The target is the REDY-like protein HapK from Burkholderiales.

Target sequence: MKKYLTIAMTNAAEGREADYNDWYENQHVFDVLAIPGVKSAQRFRMSDQSRQQLGYRYMALYEIETADITDIHKAIAQRAGTAAMPRSDAVGTDRMFLDYEVISPRITAEEAEAKRPKS

Starting nanobody, numbered sequentially along the chain: DVQLVESGGGLVQAGGSLGLSCAASGTVNFYVTMGWYRQAPGKQREMVATSLSKDRLDYADSAKGRFTISRDNAKNTVYLQMNSLKPEDTAVYYCNYRLLDWFDPPEDYWGQGTQVTVSS

In silico complex, binder last:
Amino acid sequence: MKKYLTIAMTNAAEGREADYNDWYENQHVFDVLAIPGVKSAQRFRMSDQSRQQLGYRYMALYEIETADITDIHKAIAQRAGTAAMPRSDAVGTDRMFLDYEVISPRITAEEAEAKRPKS
Amino acid sequence: DVQLVESGGGLVQAGGSLGLSCAASGTVNFYVTMGWYRQAPGKQREMVATSLSKDRLDYADSAKGRFTISRDNAKNTVYLQMNSLKPEDTAVYYCNYRLLDWFDPPEDYWGQGTQVTVSS
């Protein structure tokens, strides 16, 4: 069993930002969470200070646990655009998907102070 | 858009070998299943081999043990090494790139095909 962070970076189609956000928040996130192995989802909007640096205004972040990440890819391919995962034309055409494997435990600020080397 | 260019086809005697390659031009930013399909005259196009990843490969029964699919993600290129060729392998061979999308059904791109002819 491996743990991943999968990142979906997107824009709304021109003039469709309200529809895009409504669909993503009220439909798409839950359809993705229904896939076995997808453990959590959170959506983000790029802050004004960072706007336009990468060309994507929105990001969805998924925590995934799976033996093989390509099983998640296959599940998405089988569901996207079907009744299990309806599409929206409010999603812009520029899209980027990235998988990052977890290589360390989560460390909090409190834990970091306890682990600092003594000087 | 993705455009695919196949190369490496031709005429070969039974028992011989051929290597096919297919390079994608354009932007390929997501998860890509790469594959080879073939179509003989009067028959439907059939899968020969597919690669979900470098290590996740699938072969048709007719290809197992004789054909090897491989991919170079940095070059957006898929290869098919065909050994021990038989006259029944004669077909037009097509490469396929299948782009995964989290919002829409997967999108397939096809090459124009390359002829492989195996003489007895």

All structures and outcomes described here are computed, and none rests on a binding measurement.

## Mutant 1: Y31R

Y31R is predicted to weaken binding greatly. In the starting design, the first incumbent, this CDR1 tyrosine lies against target H73, F97 and D99 and hydrogen-bonds to D99. Arginine could in principle pair with D99, but the mutant has no reliable pose, suggesting that the aromatic ring matters more.

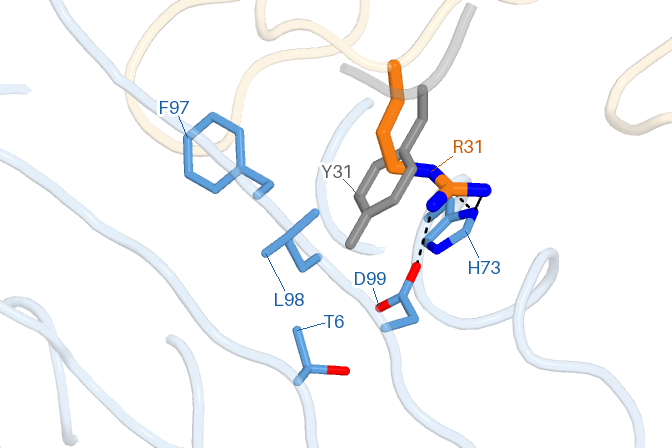
Y31R near target H73, F97 and D99, with the old side chain gray, the new one orange and target residues blue. Dashes in these pictures mark polar contacts in a single prediction; the description keeps to bonds found in a majority of the models.

## Mutant 2: F30D/F103M

With F30D/F103M, computed binding goes down. In CDR1, D30 exchanges packing against target R95 and F97 for a backbone hydrogen bond to H73. In CDR3, M103 still contacts target T10, W23, Y24, H28 and F97 but loses V91 and R95. Either loss of packing could be responsible.

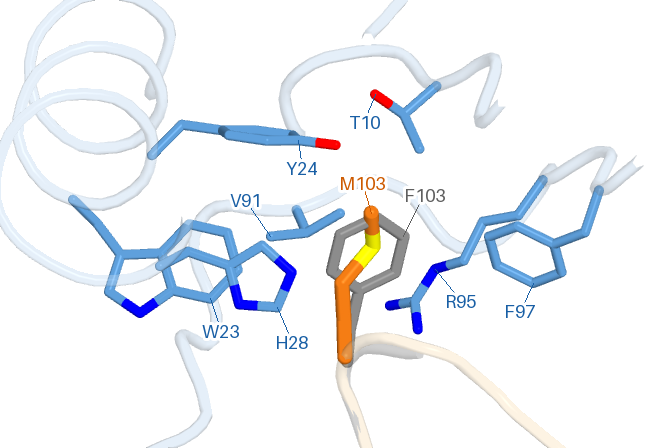
F103M among target W23, Y24, H28, V91, R95 and F97.

## Mutant 3: Y31R/P105I

Y31R/P105I is predicted to impair binding severely. No dependable pose remains, whereas the incumbent rests its CDR3 proline on target A80 and G81. Y31R does similar damage alone, so the effect of P105I is unknown.

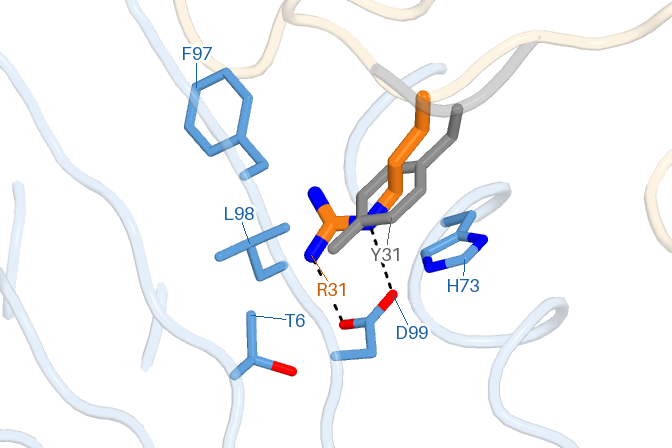
Y31R beside target T6, H73, F97 and D99.

## Mutant 4: Y31D

Computed binding drops sharply with Y31D. The aspartate only grazes target H73, and the tyrosine's contacts with F97 and D99 disappear. As with arginine, losing the ring is the likely cause, here perhaps compounded by repulsion from D99.

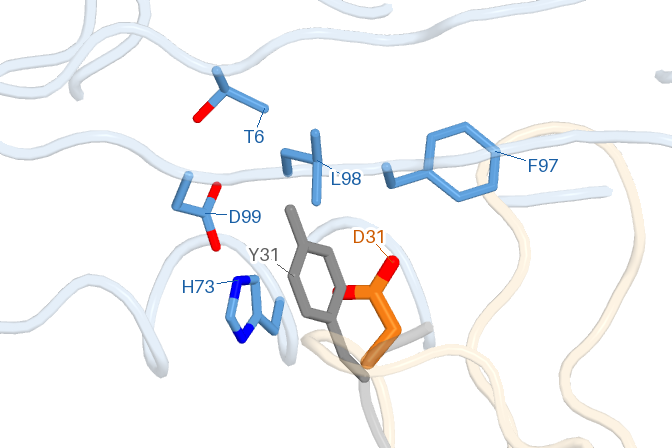
Y31D near target H73, F97 and D99.

## Mutant 5: R56K/P105T

R56K/P105T is predicted to weaken binding substantially. The incumbent's R56, in CDR2, forms salt bridges with target D68 and D71 and a hydrogen bond to T70. Lysine keeps the charge, yet the complex cannot be modelled reliably. The cause could be the missing guanidinium group, the missing proline or both.

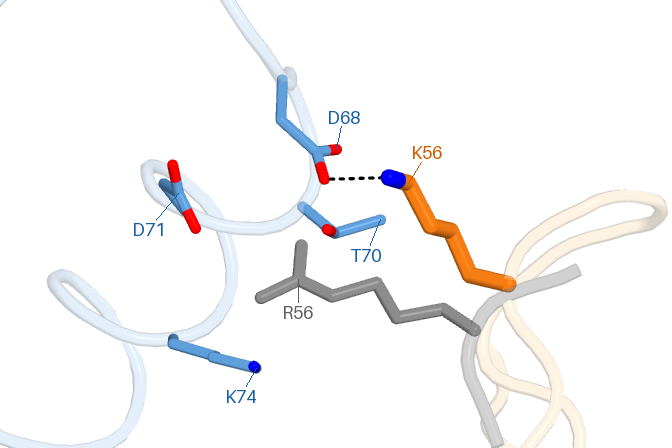
R56K beside target D68, T70, D71 and K74.

## Mutant 6: R56Y

For R56Y alone, computed binding falls steeply. Tyrosine cannot form salt bridges with target D68 and D71, and no credible pose emerges. The arginine's attraction to these aspartates apparently outweighs the cost of sitting near target K74.

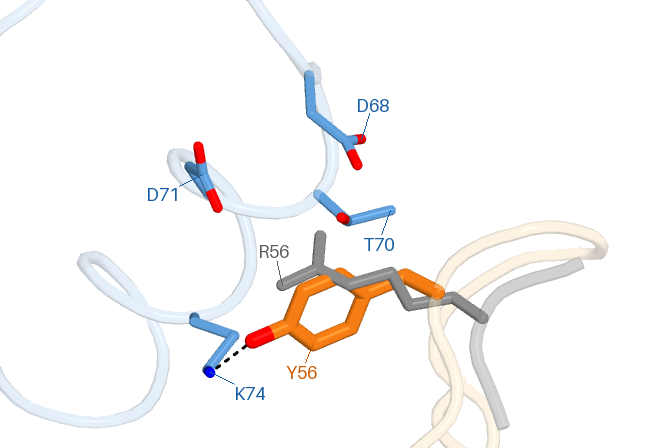
R56Y near target D68, T70, D71 and K74.

## Mutant 7: Y31W

Y31W is predicted to strengthen binding, and this mutant becomes the incumbent. Tryptophan keeps the tyrosine's contacts, extends to target T6 and I76, and adds a hydrogen bond to H73. The larger ring probably fills the site better while still offering a hydrogen-bond donor.

Nearby, binder N29 gains a hydrogen bond to target Y56, packing against M96 and a backbone pairing with F97. Binder P105 and P106 loosen their contact with target A80, G81 and A77.

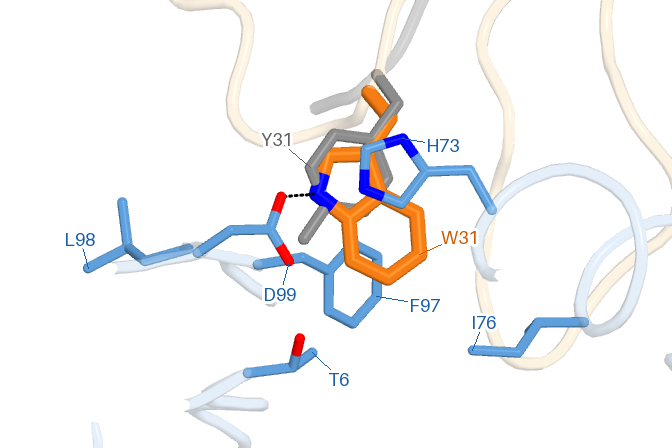
Y31W among target T6, H73, I76, F97 and D99.

## Mutant 8: S53D/L100F

S53D/L100F is predicted to impair binding markedly. In CDR2, D53 presses more closely against target T70 than serine does, but brings a negative charge near D68. In CDR3, F100 firms up the leucine's light contact with target H73 and A77. Meanwhile, binder N29 loses its hydrogen bonds to target Y56 and F97. Repulsion, added bulk or both may be shifting the binder.

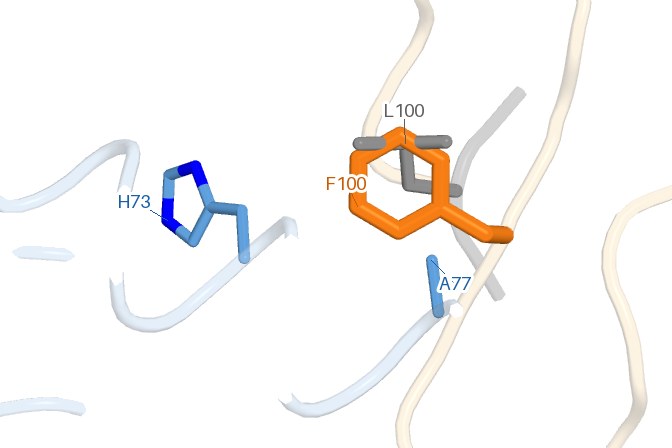
L100F against target H73 and A77.

## Mutant 9: F30M/F103Q

Computed binding goes far down with F30M/F103Q. M30 keeps target F97 but loses R95. Q103 makes hydrogen bonds to target G81 and R95, but of the phenylalanine's packing partners it retains only W23 and V91. Binder W102 also loses target A8 and its hydrogen bond to H28. Polar contacts seem a poor exchange for hydrophobic burial, although F30M may share the blame.

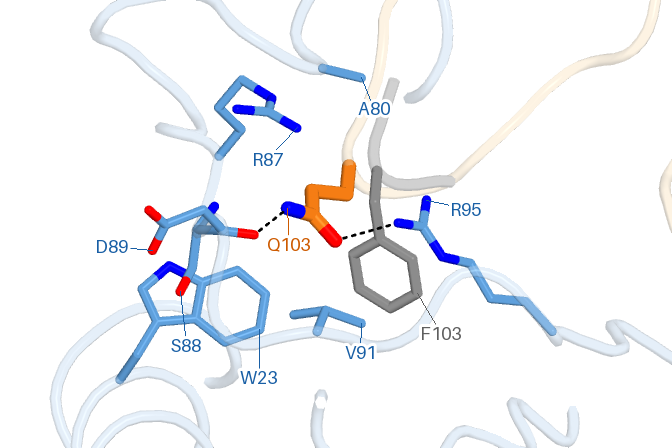
F103Q near target W23, R87, V91 and R95.

## Mutant 10: D101Y/P106W

D101Y/P106W is predicted to weaken binding severely. These CDR3 substitutions remove a salt bridge to target R95 and replace a proline that just brushes A77. The pose becomes too uncertain to interpret, and the lost charge cannot be separated from the added bulk.

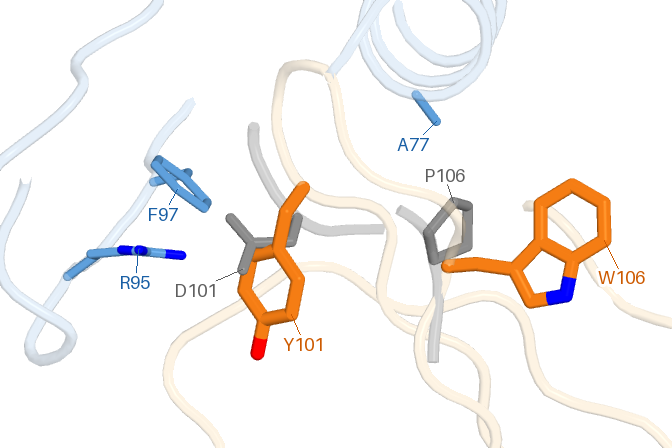
D101Y/P106W laid onto the earlier design's pose, with target A77, R95 and F97.

## Mutant 11: R56L

R56L brings a large fall in computed binding. Leucine offers neither charge for target D68 and D71 nor a side-chain hydrogen bond for T70, and the binder finds no convincing placement. Together with R56Y, this suggests that the acidic patch needs a positive partner.

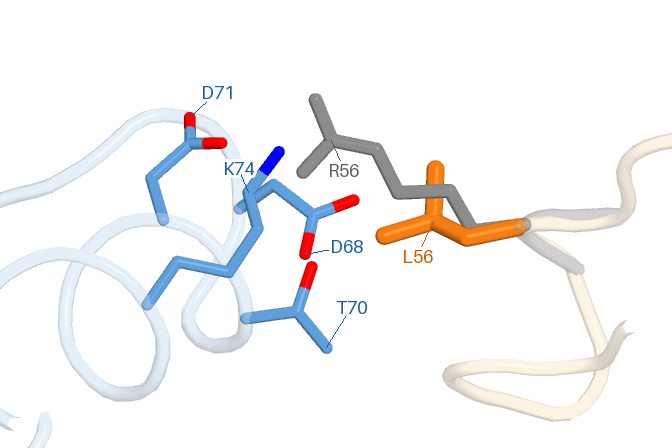
R56L laid onto the earlier design's pose, with target D68, T70, D71 and K74.

## Mutant 12: D101E

D101E is predicted to impair binding. Although the charge is unchanged, the salt bridge to target R95 gives way to faint contact with A77, R95 and F97. Binder D104 also loses its salt bridge to target R87, while binder F103 gains a backbone hydrogen bond there. The longer side chain probably misplaces the carboxylate.

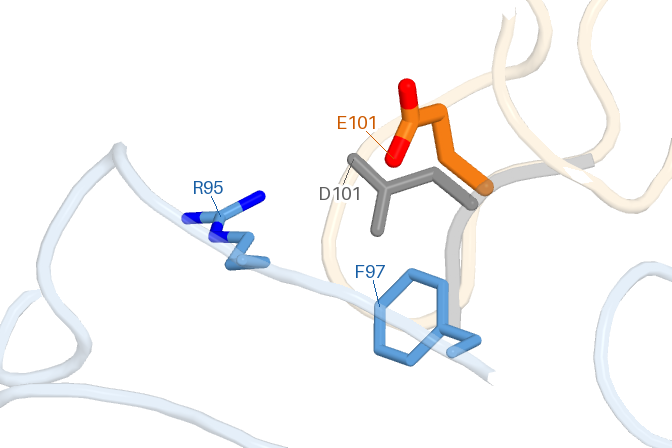
D101E beside target R95 and F97.

## Mutant 13: N29T

Computed binding declines with N29T. Threonine preserves the packing against target M96 and the hydrogen bonds to the backbone of R95 and F97, but loses the bond to Y56. It is likely too short to reach that tyrosine.

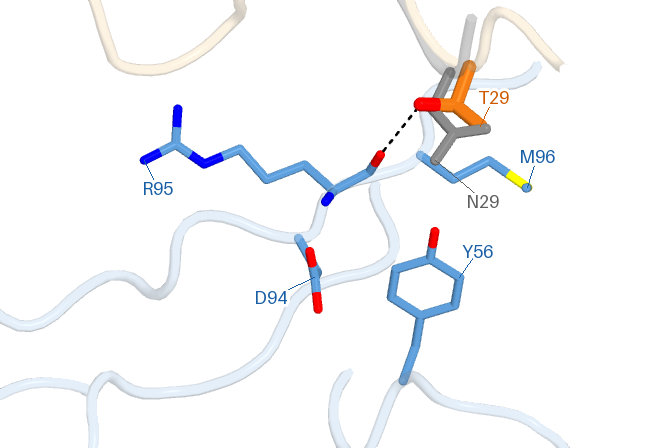
N29T near target Y56, R95 and M96.

## Mutant 14: F103R

F103R is predicted to weaken binding greatly. The phenylalanine occupies a largely hydrophobic pocket that includes target W23, Y24, V91 and F97, whereas the mutant yields no trustworthy pose. Burying a positive charge there, close to target R95, is probably costly.

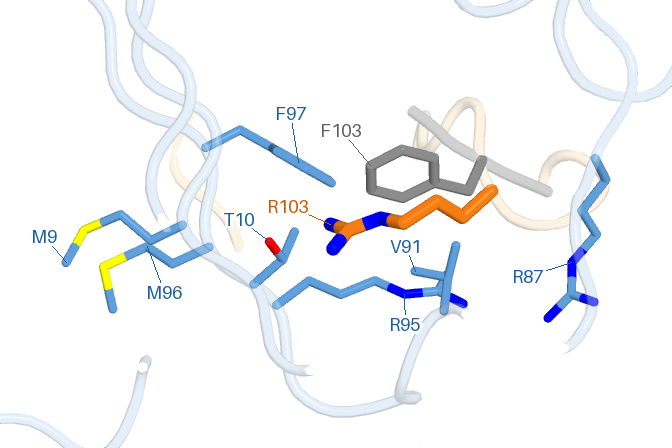
F103R laid onto the earlier design's pose, with target T10, R87, V91, R95 and F97.

## Mutant 15: F103D

With F103D, computed binding again goes down sharply and the pose is unresolved. Since both charges fare badly, the target's pocket appears to need a large nonpolar occupant, in line with the mutants carrying M103 and Q103.

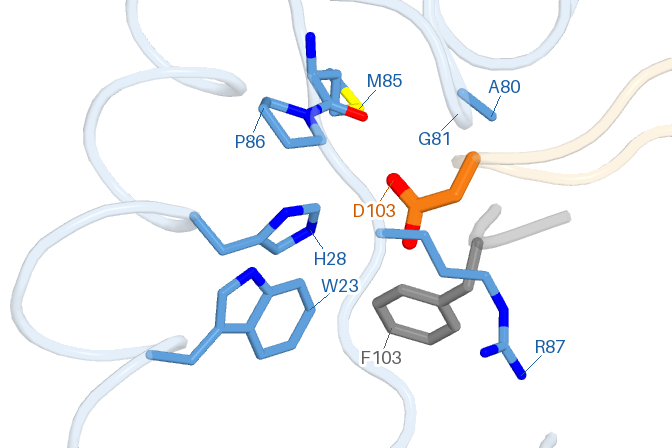
F103D laid onto the earlier design's pose, with target W23, H28, M85 and R87.

## Mutant 16: N29W/D104Q

N29W/D104Q is predicted to impair binding heavily. W29 makes no lasting contact, forfeiting the asparagine's links to target Y56, R95, M96 and F97. In CDR3, neutral Q104 loses the salt bridges to target R87 and R95 and only skims A80, G81 and R95. Both substitutions dismantle polar contacts, and their shares are unknown.

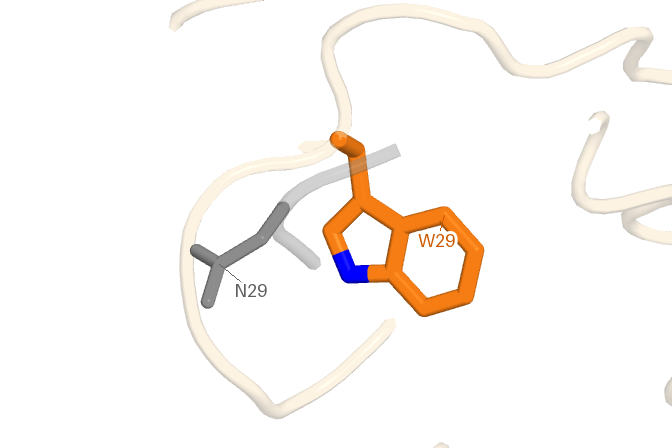
N29W with the old binder laid onto the new pose and no target residue close enough to be drawn.

## Mutant 17: W102L

W102L is predicted to improve binding and joins Y31W in the incumbent. This CDR3 leucine keeps the tryptophan's packing against target V32, Y62, I76 and F97 and hydrogen-bonds to H28 through the backbone, but gives up T6 and A8. Elsewhere, binder N29, D101 and P105 gain packing against target R95, F97 and A80, respectively. The leucine's own contacts do not explain the gain, though a smaller side chain may let the loops settle better.

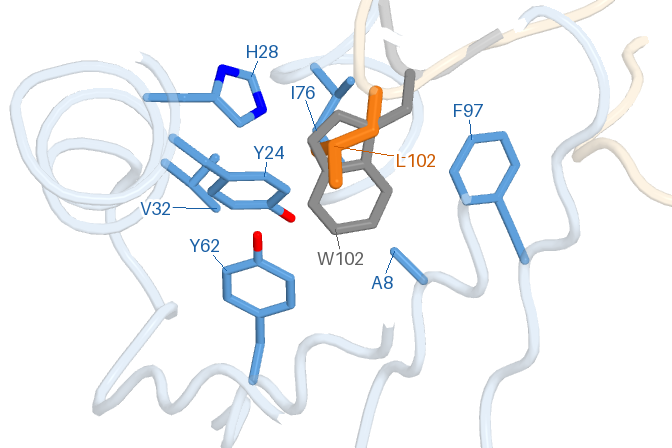
W102L among target H28, V32, Y62, I76 and F97.

## Mutant 18: L52E/L100I

Computed binding goes up with L52E/L100I, and both substitutions are kept. In CDR2, E52 replaces leucine's packing against target T70 and K74 with a salt bridge to K74. I100 retains target H73 and A77 and adds I76. Binder D101 gains packing against target R95, while L102 loses its backbone bond to H28. Charge pairing and closer helix packing are both plausible contributors, but neither is tested alone.

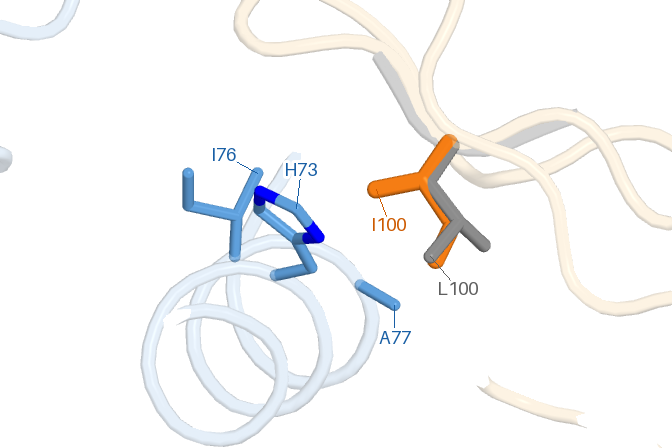
L100I against target H73, I76 and A77.

## What the predictions favor

The best design carries Y31W/L52E/L100I/W102L. It has a confidently modelled interface and is predicted to bind far more strongly than the starting nanobody.

Final sequence: DVQLVESGGGLVQAGGSLGLSCAASGTVNFWVTMGWYRQAPGKQREMVATSESKDRLDYADSAKGRFTISRDNAKNTVYLQMNSLKPEDTAVYYCNYRLIDLFDPPEDYWGQGTQVTVSS

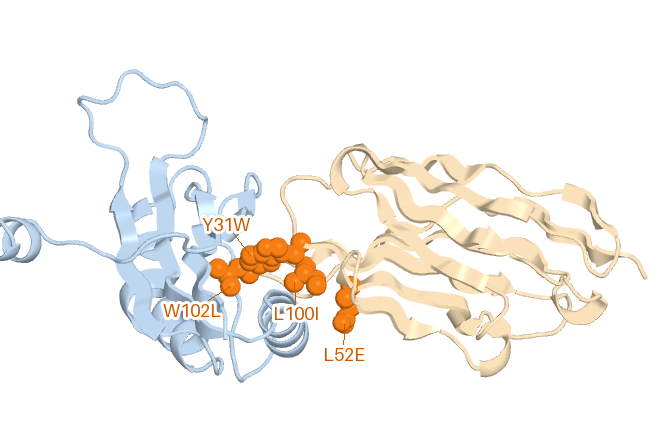
The final complex, with the target pale blue, the binder pale orange and side chains that differ from the start as orange spheres.

The predictions favor aromatic anchors at binder positions 31 and 103: tryptophan against target H73, I76, F97 and D99, and phenylalanine in the pocket around W23, Y24, V91 and F97. At binder position 102, leucine suits target V32, Y62 and I76 better than tryptophan, so larger is not always preferable. Binder F30, P105 and P106 supply further packing, although none is varied alone.

The favored polar residues match their partners in charge and length. Binder R56 pairs with target D68 and D71, D101 with R95, and D104 with R87 and R95, while binder N29 reaches target Y56. Binder E52 facing target K74 and I100 against the same helix are supported only as a pair.

The predictions argue against charged residues at binder positions 31 and 103, uncharged replacements for R56, and even the modest changes D101E and N29T.